# A minibinder against 2-hydroxychromene-2-carboxylate isomerase

The starting design was an 81-residue helical minibinder, modelled against 2-hydroxychromene-2-carboxylate isomerase from Alphaproteobacteria. All structures and binding effects here were computed, and would need checking by experiment.

Target: MPANLDFYFDFISPFGYLASLRVDDLAQKYGRDCRWHSMLLGISVLKVMGLPPLTQIPLKGEYLGVDLKRYLRRHKLTLARSREMGPSNPIAAGRAFHWIDARDPALAKSAAKAILNAYWQQGTDIGSVEAVVTIVEGAGADARALRAGFASGEADRLLRAAVDRSLALGVFGSPFFMIDGEPFFGLEKMELVEEWLASGGW

Starting design: SNREELEEFLEYLKRLAEENSNSGDKEYTGAIEYMVVLIEAILEILDDDEESQKLYKRVFKLFSELLESGNVYDIFDWVFS

Here is the predicted structure of the unmutated complex.
């Protein structure tokens, strides 16, 4: 059996969202399954912050804004959110994703796509459990069972375990791709991921 | 505790974001709101073990220095990278 393409993303990452629009089709084109993993930028960044202080990397945030705008313009896309609007808290979405994924990975992927679409294309605040449950119920999830998973602490334990696994694998950002043990970070690396899938690696 | 210190800082940042939402500097306000969300996520997912206490202290130090230095826009490097 060929290895999965593993896709790691944070719900509040605009580059993660843009990758999510293409990653399944990319994997399918080369006969690979794509597994999705909700991760948390807040945790990943802080765990790797043995690097120089942030004050030594000035203006990168401005460049990433320009890069995002360029991608959107080139691909004729718009987003309903900008960095001036402030983000939702991604924890409820991450908890829901991993609770569903433990039971039905295909449904988890559909749920994640619904959450991402609501957040990035409709401007929906995804910061509350009820907002997330409503969205994923529309994608086919069992809302009553999911609420029980939140109340019992199971969804929290599953998200914590998934975050720990992503850190152990060296995932440090969003989007992040893993194929054949080879890591690729960033939306622009999707072209290299495709080259790897087409050639069998190099 | 380091958790309590970070929680107090979080409340300060929330107030700061609210006060500045009326000033018209939307990117400054957005940067503060990203700090708020990152801290909220950290506080919600981490436990009170020794490793988490070190992280709370590190977050407080880094974000307060970002705020004091006027380099709050660097938070976008973390969210968008």
């Amino acid at each position: 059996m060929p290895a999965n393409l593993d896709f790691y993303f944070d719900f509040i990452s605009p580059f993660g969202y843009l990758a999510s629009l293409r990653v399944d089709d990319l994997a399918q084109k080369y006969g690979r399954d794509c597994r999705w993993h909700s991760m948390l930028l807040g945790i990943s960044v802080l765990k790797v912050m043995g690097l120089p202080p942030l004050t030594q990397i000035p203006l990168k945030g401005e460049y990433l804004g320009v890069d995002l705008k360029r991608y959107l313009r080139r691909h004729k896309l718009t987003l309903a959110r900008s960095r001036e609007m402030g983000p939702s808290n991604p924890i409820a979405a991450g908890r829901a994703f991993h609770w569903i994924d433990a039971r039905d990975p295909a449904l988890a992927k559909s749920a994640a796509k619904a959450i991402l679409n609501a957040y990035w294309q409709q401007g929906t605040d995804i910061g509350s459990v009820e907002a997330v449950v409503t969205i994923v119920e529309g994608a086919g999830a069992d809302a009553r069972a999911l609420r029980a998973g939140f109340a019992s602490g199971e969804a929290d334990r599953l998200l914590r375990a998934a975050v720990d696994r992503s850190l152990a694998l060296g995932v440090f950002g969003s989007p992040f791709f893993m194929i054949d043990g080879e890591p690729f970070f960033g939306l622009e690396k999707m072209e290299l991921v495709e080259e790897w899938l087409a050639s069998g690696g190099w | 505790s380091n958790r309590e210190e970070l929680e107090e800082f979080l409340e300060y940042l929330k107030r700061l974001a609210e006060e500045n939402s009326n000033s018209g500097d939307k990117e400054y306000t957005g940067a503060i709101e990203y700090m708020v969300v990152l801290i909220e996520a950290i506080l919600e997912i981490l436990d009170d073990d020794e490793e988490s206490q070190k992280l709370y202290k590190r977050v407080f130090k880094l974000f307060s220095e970002l705020l004091e230095s006027g380099n709050v826009y660097d938070i976008f490097d973390w969210v968008f990278s």

The binder's helix 2 ran along the target's Arg83–Ser88 loop and set Ile45 among target Leu40, Ile43, Ile91, Leu159 and Arg160. Helix 3 met target Leu46 and Met49, while helix 4 reached target Pro14, Phe15 and Val45. Every substitution below was made in the binder.

## Helix 2 and its neighbours in helix 3

The first candidate was Tyr34Gln + Arg58Ile. Tyr34 had rested on target Arg83 and Pro87, and Arg58 had hydrogen-bonded to the backbone of target Met49. The short version: likely much worse binding. No reliable pose emerged, so neither new side chain could be interpreted.

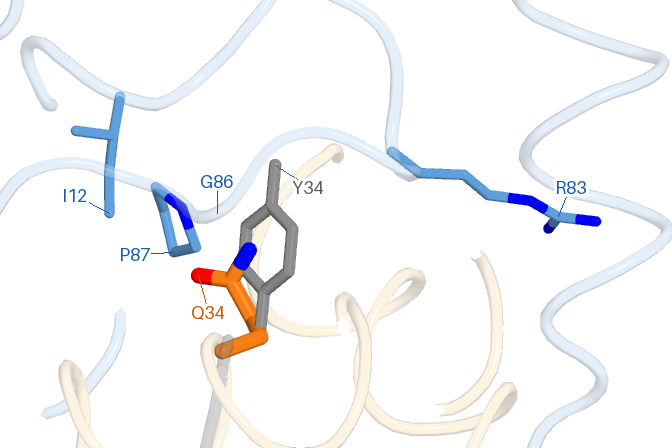
Tyr34Gln near target Arg83 and Pro87, with the old side chain gray, the new one orange and target residues blue. Here and below, any dashes link polar atoms that lie close in one sampled model; some don't hold up in repeat predictions, and the text doesn't count them.

Tyr34Leu + Glu44Lys replaced the same ring and a helix 2 glutamate lying against target Ile91. The target was predicted to find this a far looser partner. Again the placement was uncertain. Losing the ring may have mattered, as may putting a positive charge near target Arg95.

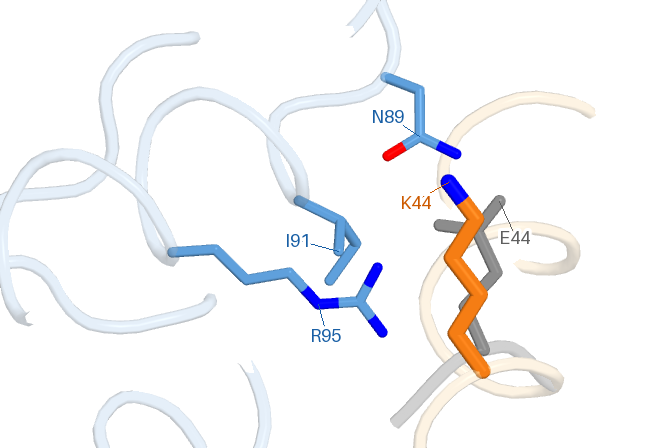
Glu44Lys, overlaid on the earlier design's pose, near target Asn89, Ile91 and Arg95.

In Leu38Val + Leu66Arg, the first leucine had covered target Gly42, while the second, in helix 3, had no lasting partner. Modelled binding underperformed the running best. Arg66 reached target Leu54, but Val38 only grazed target Leu46. Valine was perhaps too short to fill the space over a glycine.

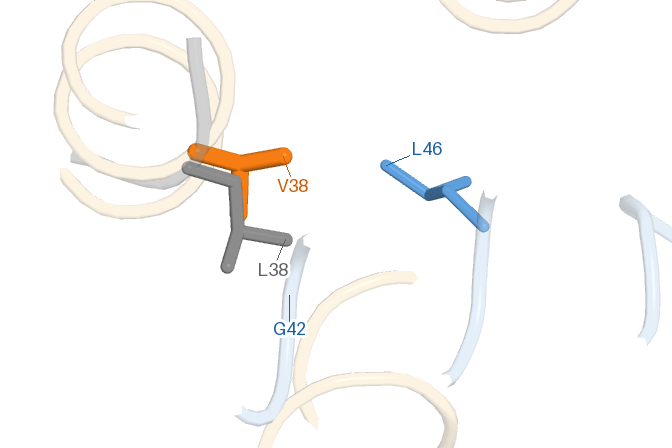
Leu38Val near target Gly42 and Leu46.

Val37Ala + Glu40Leu changed a valine seated on target Pro87 and Ser88 and a glutamate brushing target Asn89. The pair was expected to lower affinity. Leu40 settled against target Asn89, but Ala37 hardly reached the loop, suggesting that a useful nonpolar contact had gone.

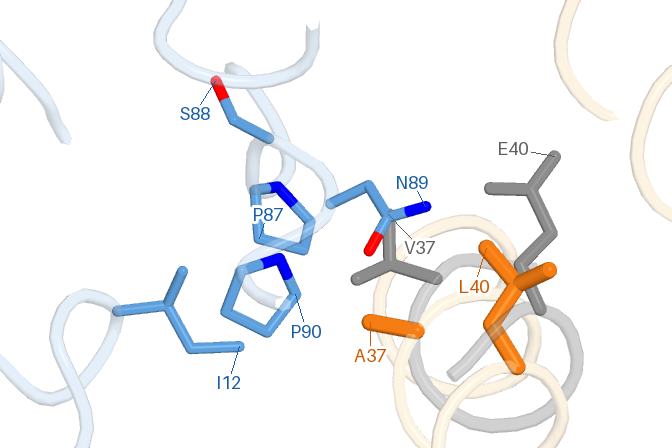
Val37Ala + Glu40Leu near target Pro87, Ser88 and Asn89.

Glu33Gln + Leu66Ile altered a contact with target Gly86 and, again, the unengaged leucine. The short version: likely no change. Gln33 kept that contact, so its charge seemed dispensable, and Ile66 found no regular partner.

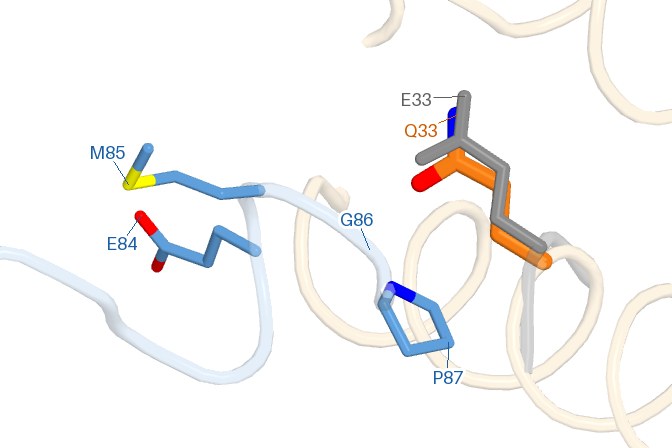
Glu33Gln near target Gly86 and Pro87.

## Around the target's Gly42–Met49 stretch

Ile42Asn + Arg58Ser replaced a helix 2 contact with target Leu46 and the arginine bonded to target Met49. The model made this a looser partner for the target. Asn42 still met target Leu46 and hydrogen-bonded to the target's Gly42 backbone, while Ser58 disengaged. A polar amide may have suited this greasy patch poorly.

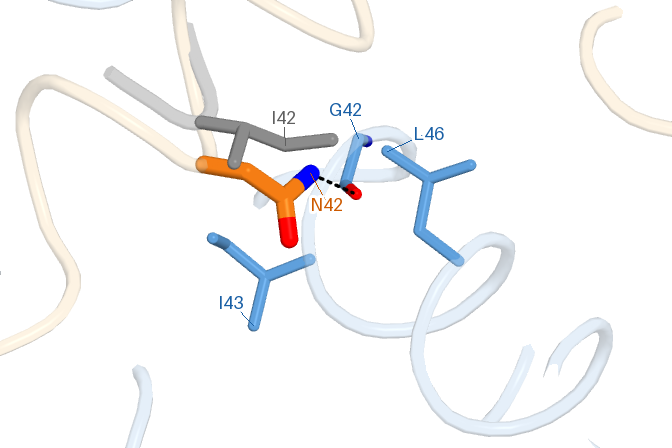
Ile42Asn near target Gly42, Ile43 and Leu46.

Ile42Met + Glu44Asp changed the residues touching target Leu46 and Ile91, respectively. Predicted binding fell short of the running best. Met42 added a contact with target Ile43, but the shorter Asp44 only skimmed target Ile91 and Arg95, possibly for lack of reach.

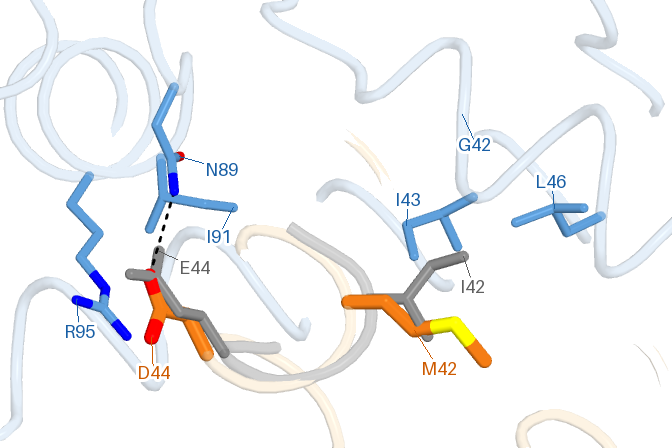
Ile42Met + Glu44Asp near target Ile43, Leu46, Ile91 and Arg95.

Ile42Leu + Glu51Ser paired another change over target Leu46 with one at a helix 3 position lacking steady contacts. Affinity was expected to drop. Leu42 touched target Ile43 and Leu46, and Ser51 stayed free. Three different replacements hinted that isoleucine's branched shape fitted best, although none was tested alone.

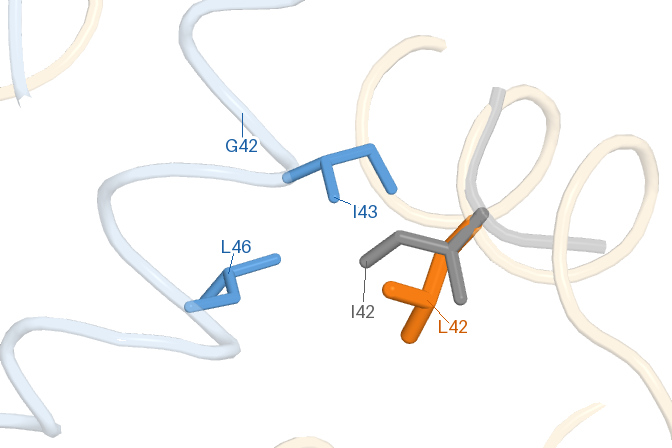
Ile42Leu near target Gly42, Ile43 and Leu46.

In Asp47Pro + Leu55Lys, the loop aspartate had formed a salt bridge with target Arg160, and the helix 3 leucine had leaned on target Leu46. The short version: binding likely about the same. Pro47 gave up the bridge, which was apparently not essential. Lys55 preserved its contact, presumably through its hydrocarbon stem.

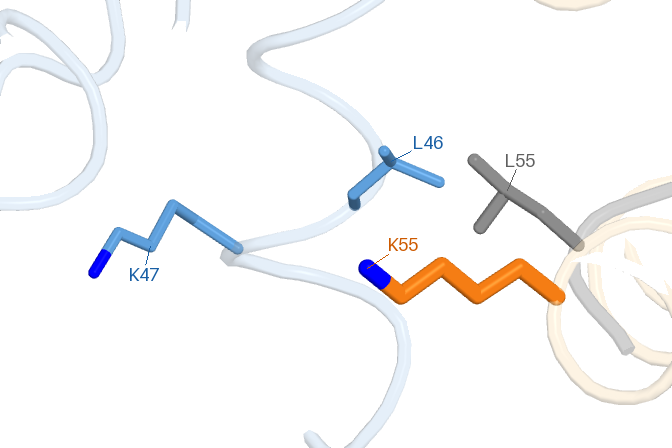
Leu55Lys near target Leu46 and Lys47.

## The target's Arg83 loop and the binder's helix 4

Tyr34Glu + Arg58His returned to the ring on target Arg83 and Pro87 and the hydrogen bond to target Met49. The target was predicted to hold this candidate more loosely. The pose shifted, Glu34 retained only target Pro87, and His58 had no stable contact. As with glutamine and leucine, the missing broad ring was a plausible cause.

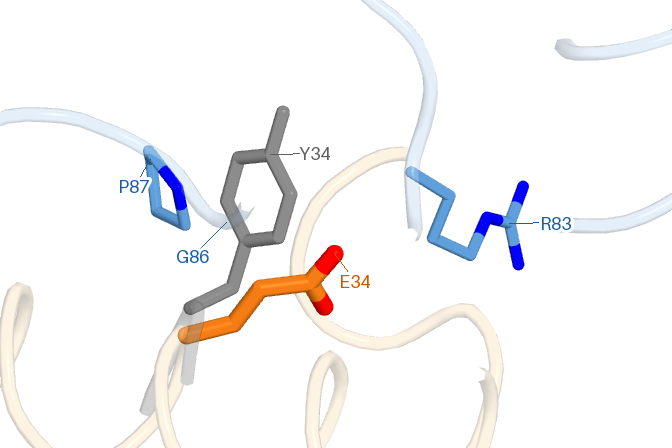
Tyr34Glu near target Arg83, Gly86 and Pro87.

Asp77Tyr + Phe80Tyr moved to helix 4. Asp77 had touched target Lys60 and hydrogen-bonded to the target's Gly61 backbone, while Phe80 lay on target Pro14 and Phe15. Computed binding trailed the running best. Both tyrosines met target Leu64, and Tyr80 bonded to the target's Arg83 backbone. Tyr77 lacked the aspartate's hydrogen bond, one possible cost.

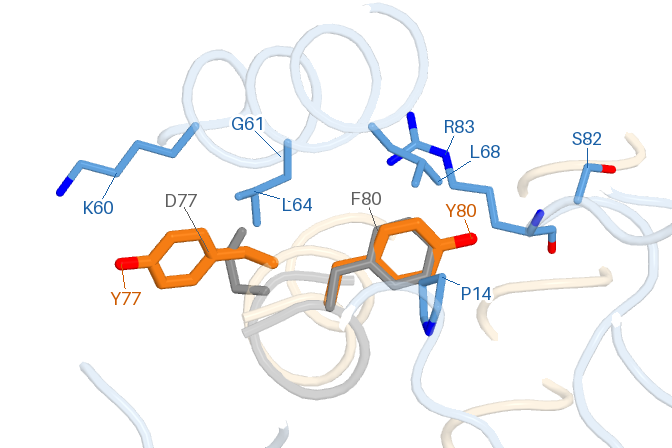
Asp77Tyr + Phe80Tyr near target Pro14, Lys60, Gly61, Leu64 and Arg83.

Leu38Phe + Trp78Tyr enlarged the residue over target Gly42 and shrank the helix 4 ring on target Val45, Met49 and Leu54. The pair was expected to raise affinity and became the running best. Phe38 covered target Leu41 and Gly42, while Tyr78 kept only target Val45. Given the valine result, bulk at position 38 may have helped. Binder Arg58 lost its hydrogen bond, which thus appeared expendable.

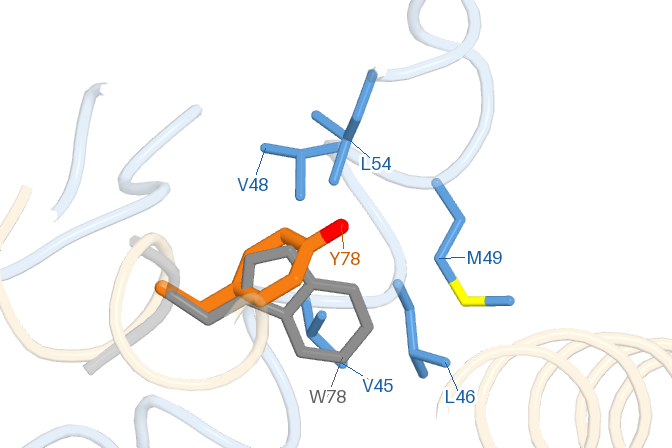
Trp78Tyr near target Val45, Met49 and Leu54.

Gly30Ala + Phe80Tyr was built on that design. Gly30, in helix 2, had barely met the target's Arg83 loop, and Phe80 now touched target Pro14, Leu64, Leu68 and Arg83. The short version: likely better binding, so both were carried forward. Ala30 rested on target Glu84 and may also have steadied its helix. Tyr80 kept the three nonpolar contacts. Its earlier setback may therefore have come from Asp77Tyr, though the backgrounds differed.

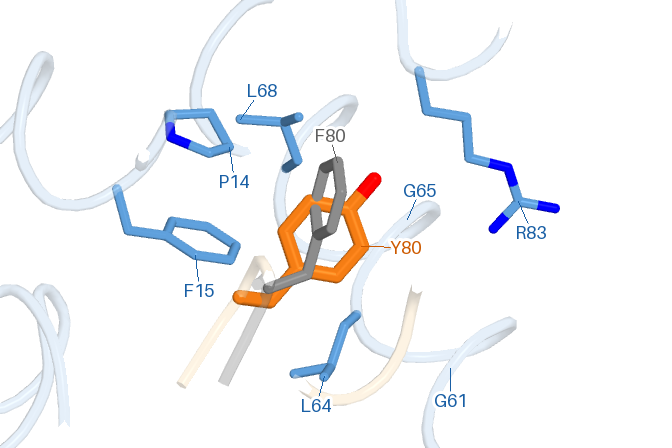
Phe80Tyr near target Pro14, Leu64, Leu68 and Arg83.

## Contacts with target Ile43 and Val45

In Ala41Asn + Glu65Ala, the helix 2 alanine had sat against target Ile43, and the helix 3 glutamate had no consistent contact. The target was predicted to find this an essentially unchanged partner, and neither substitution was kept. Asn41 hydrogen-bonded to target Asn89 and touched target Ile91, while Ala65 remained free. Contacts lost by binder Phe38 and Leu46 may have offset the gain.

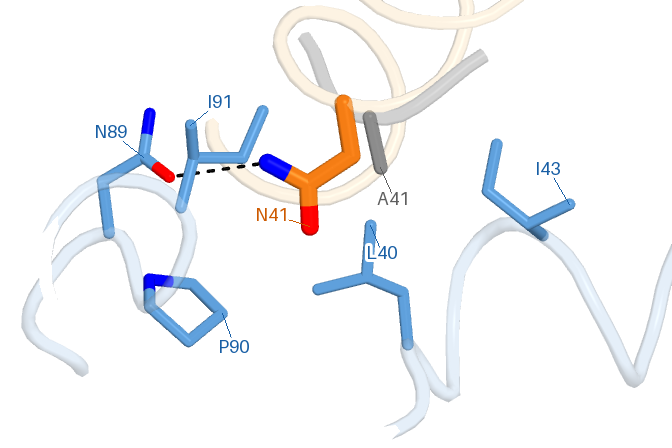
Ala41Asn near target Ile43, Asn89 and Ile91.

Phe76Leu + Tyr78Ile replaced two helix 4 rings, the first on target Arg83 and the second by then on target Val45, Met49 and Leu54. Modelled binding outperformed the running best, and both were kept. Leu76 stayed on target Arg83, Ile78 held target Val45 and Leu54, and binder Asp77 gained a salt bridge with target Arg83. Smaller side chains perhaps let the helix seat better.

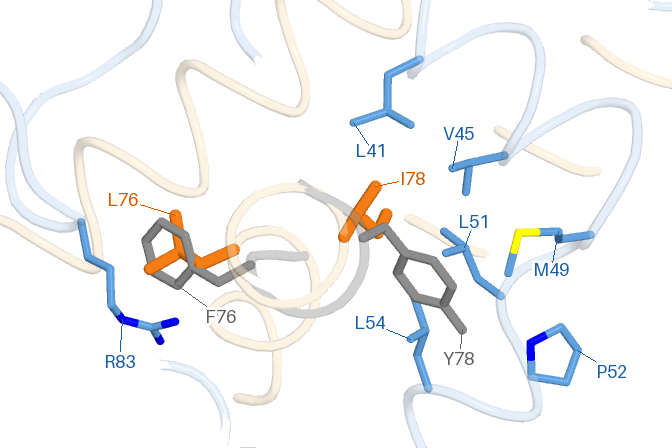
Phe76Leu + Tyr78Ile near target Val45, Met49, Leu54 and Arg83.

## What the target wanted

That candidate was the best overall, carrying Gly30Ala + Leu38Phe + Phe76Leu + Trp78Ile + Phe80Tyr. It ranked far above the start in predicted binding, with a confidently modelled interface.

Final design: SNREELEEFLEYLKRLAEENSNSGDKEYTAAIEYMVVFIEAILEILDDDEESQKLYKRVFKLFSELLESGNVYDILDIVYS

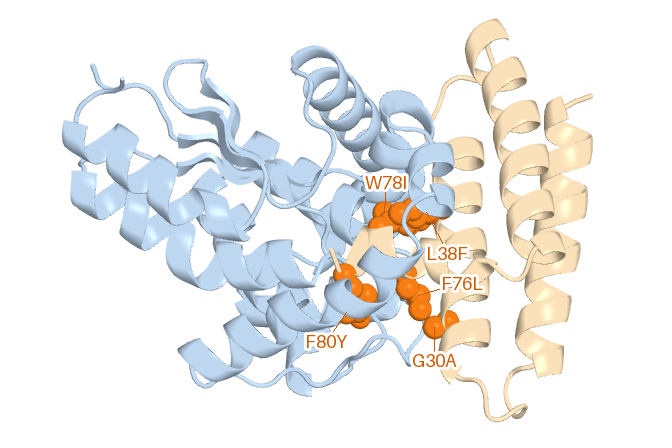
The final complex, with the target pale blue, the binder pale orange and side chains differing from the start as orange spheres.

Because substitutions came in pairs, individual preferences remained inferences. On binder helix 2, the predictions favored Ala30, Tyr34 and Val37 along the target's Arg83 loop, a large hydrophobe at 38 over target Gly42, and isoleucine at 42 against target Leu46. Binder Ile45, never varied, stayed in its largely nonpolar pocket. On helix 4, they favored aliphatic residues at 76 and 78 and accepted tyrosine at 80 beside target Pro14.

The preferred designs also kept acidic binder residues facing target arginines: Glu27 and Asp77 at Arg83, and Glu44 at Arg95. The predictions argued against removing the binder's ring at 34, shrinking 37 or 38, replacing Ile42, shortening or reversing the charge of Glu44, and putting a bulky ring at 77.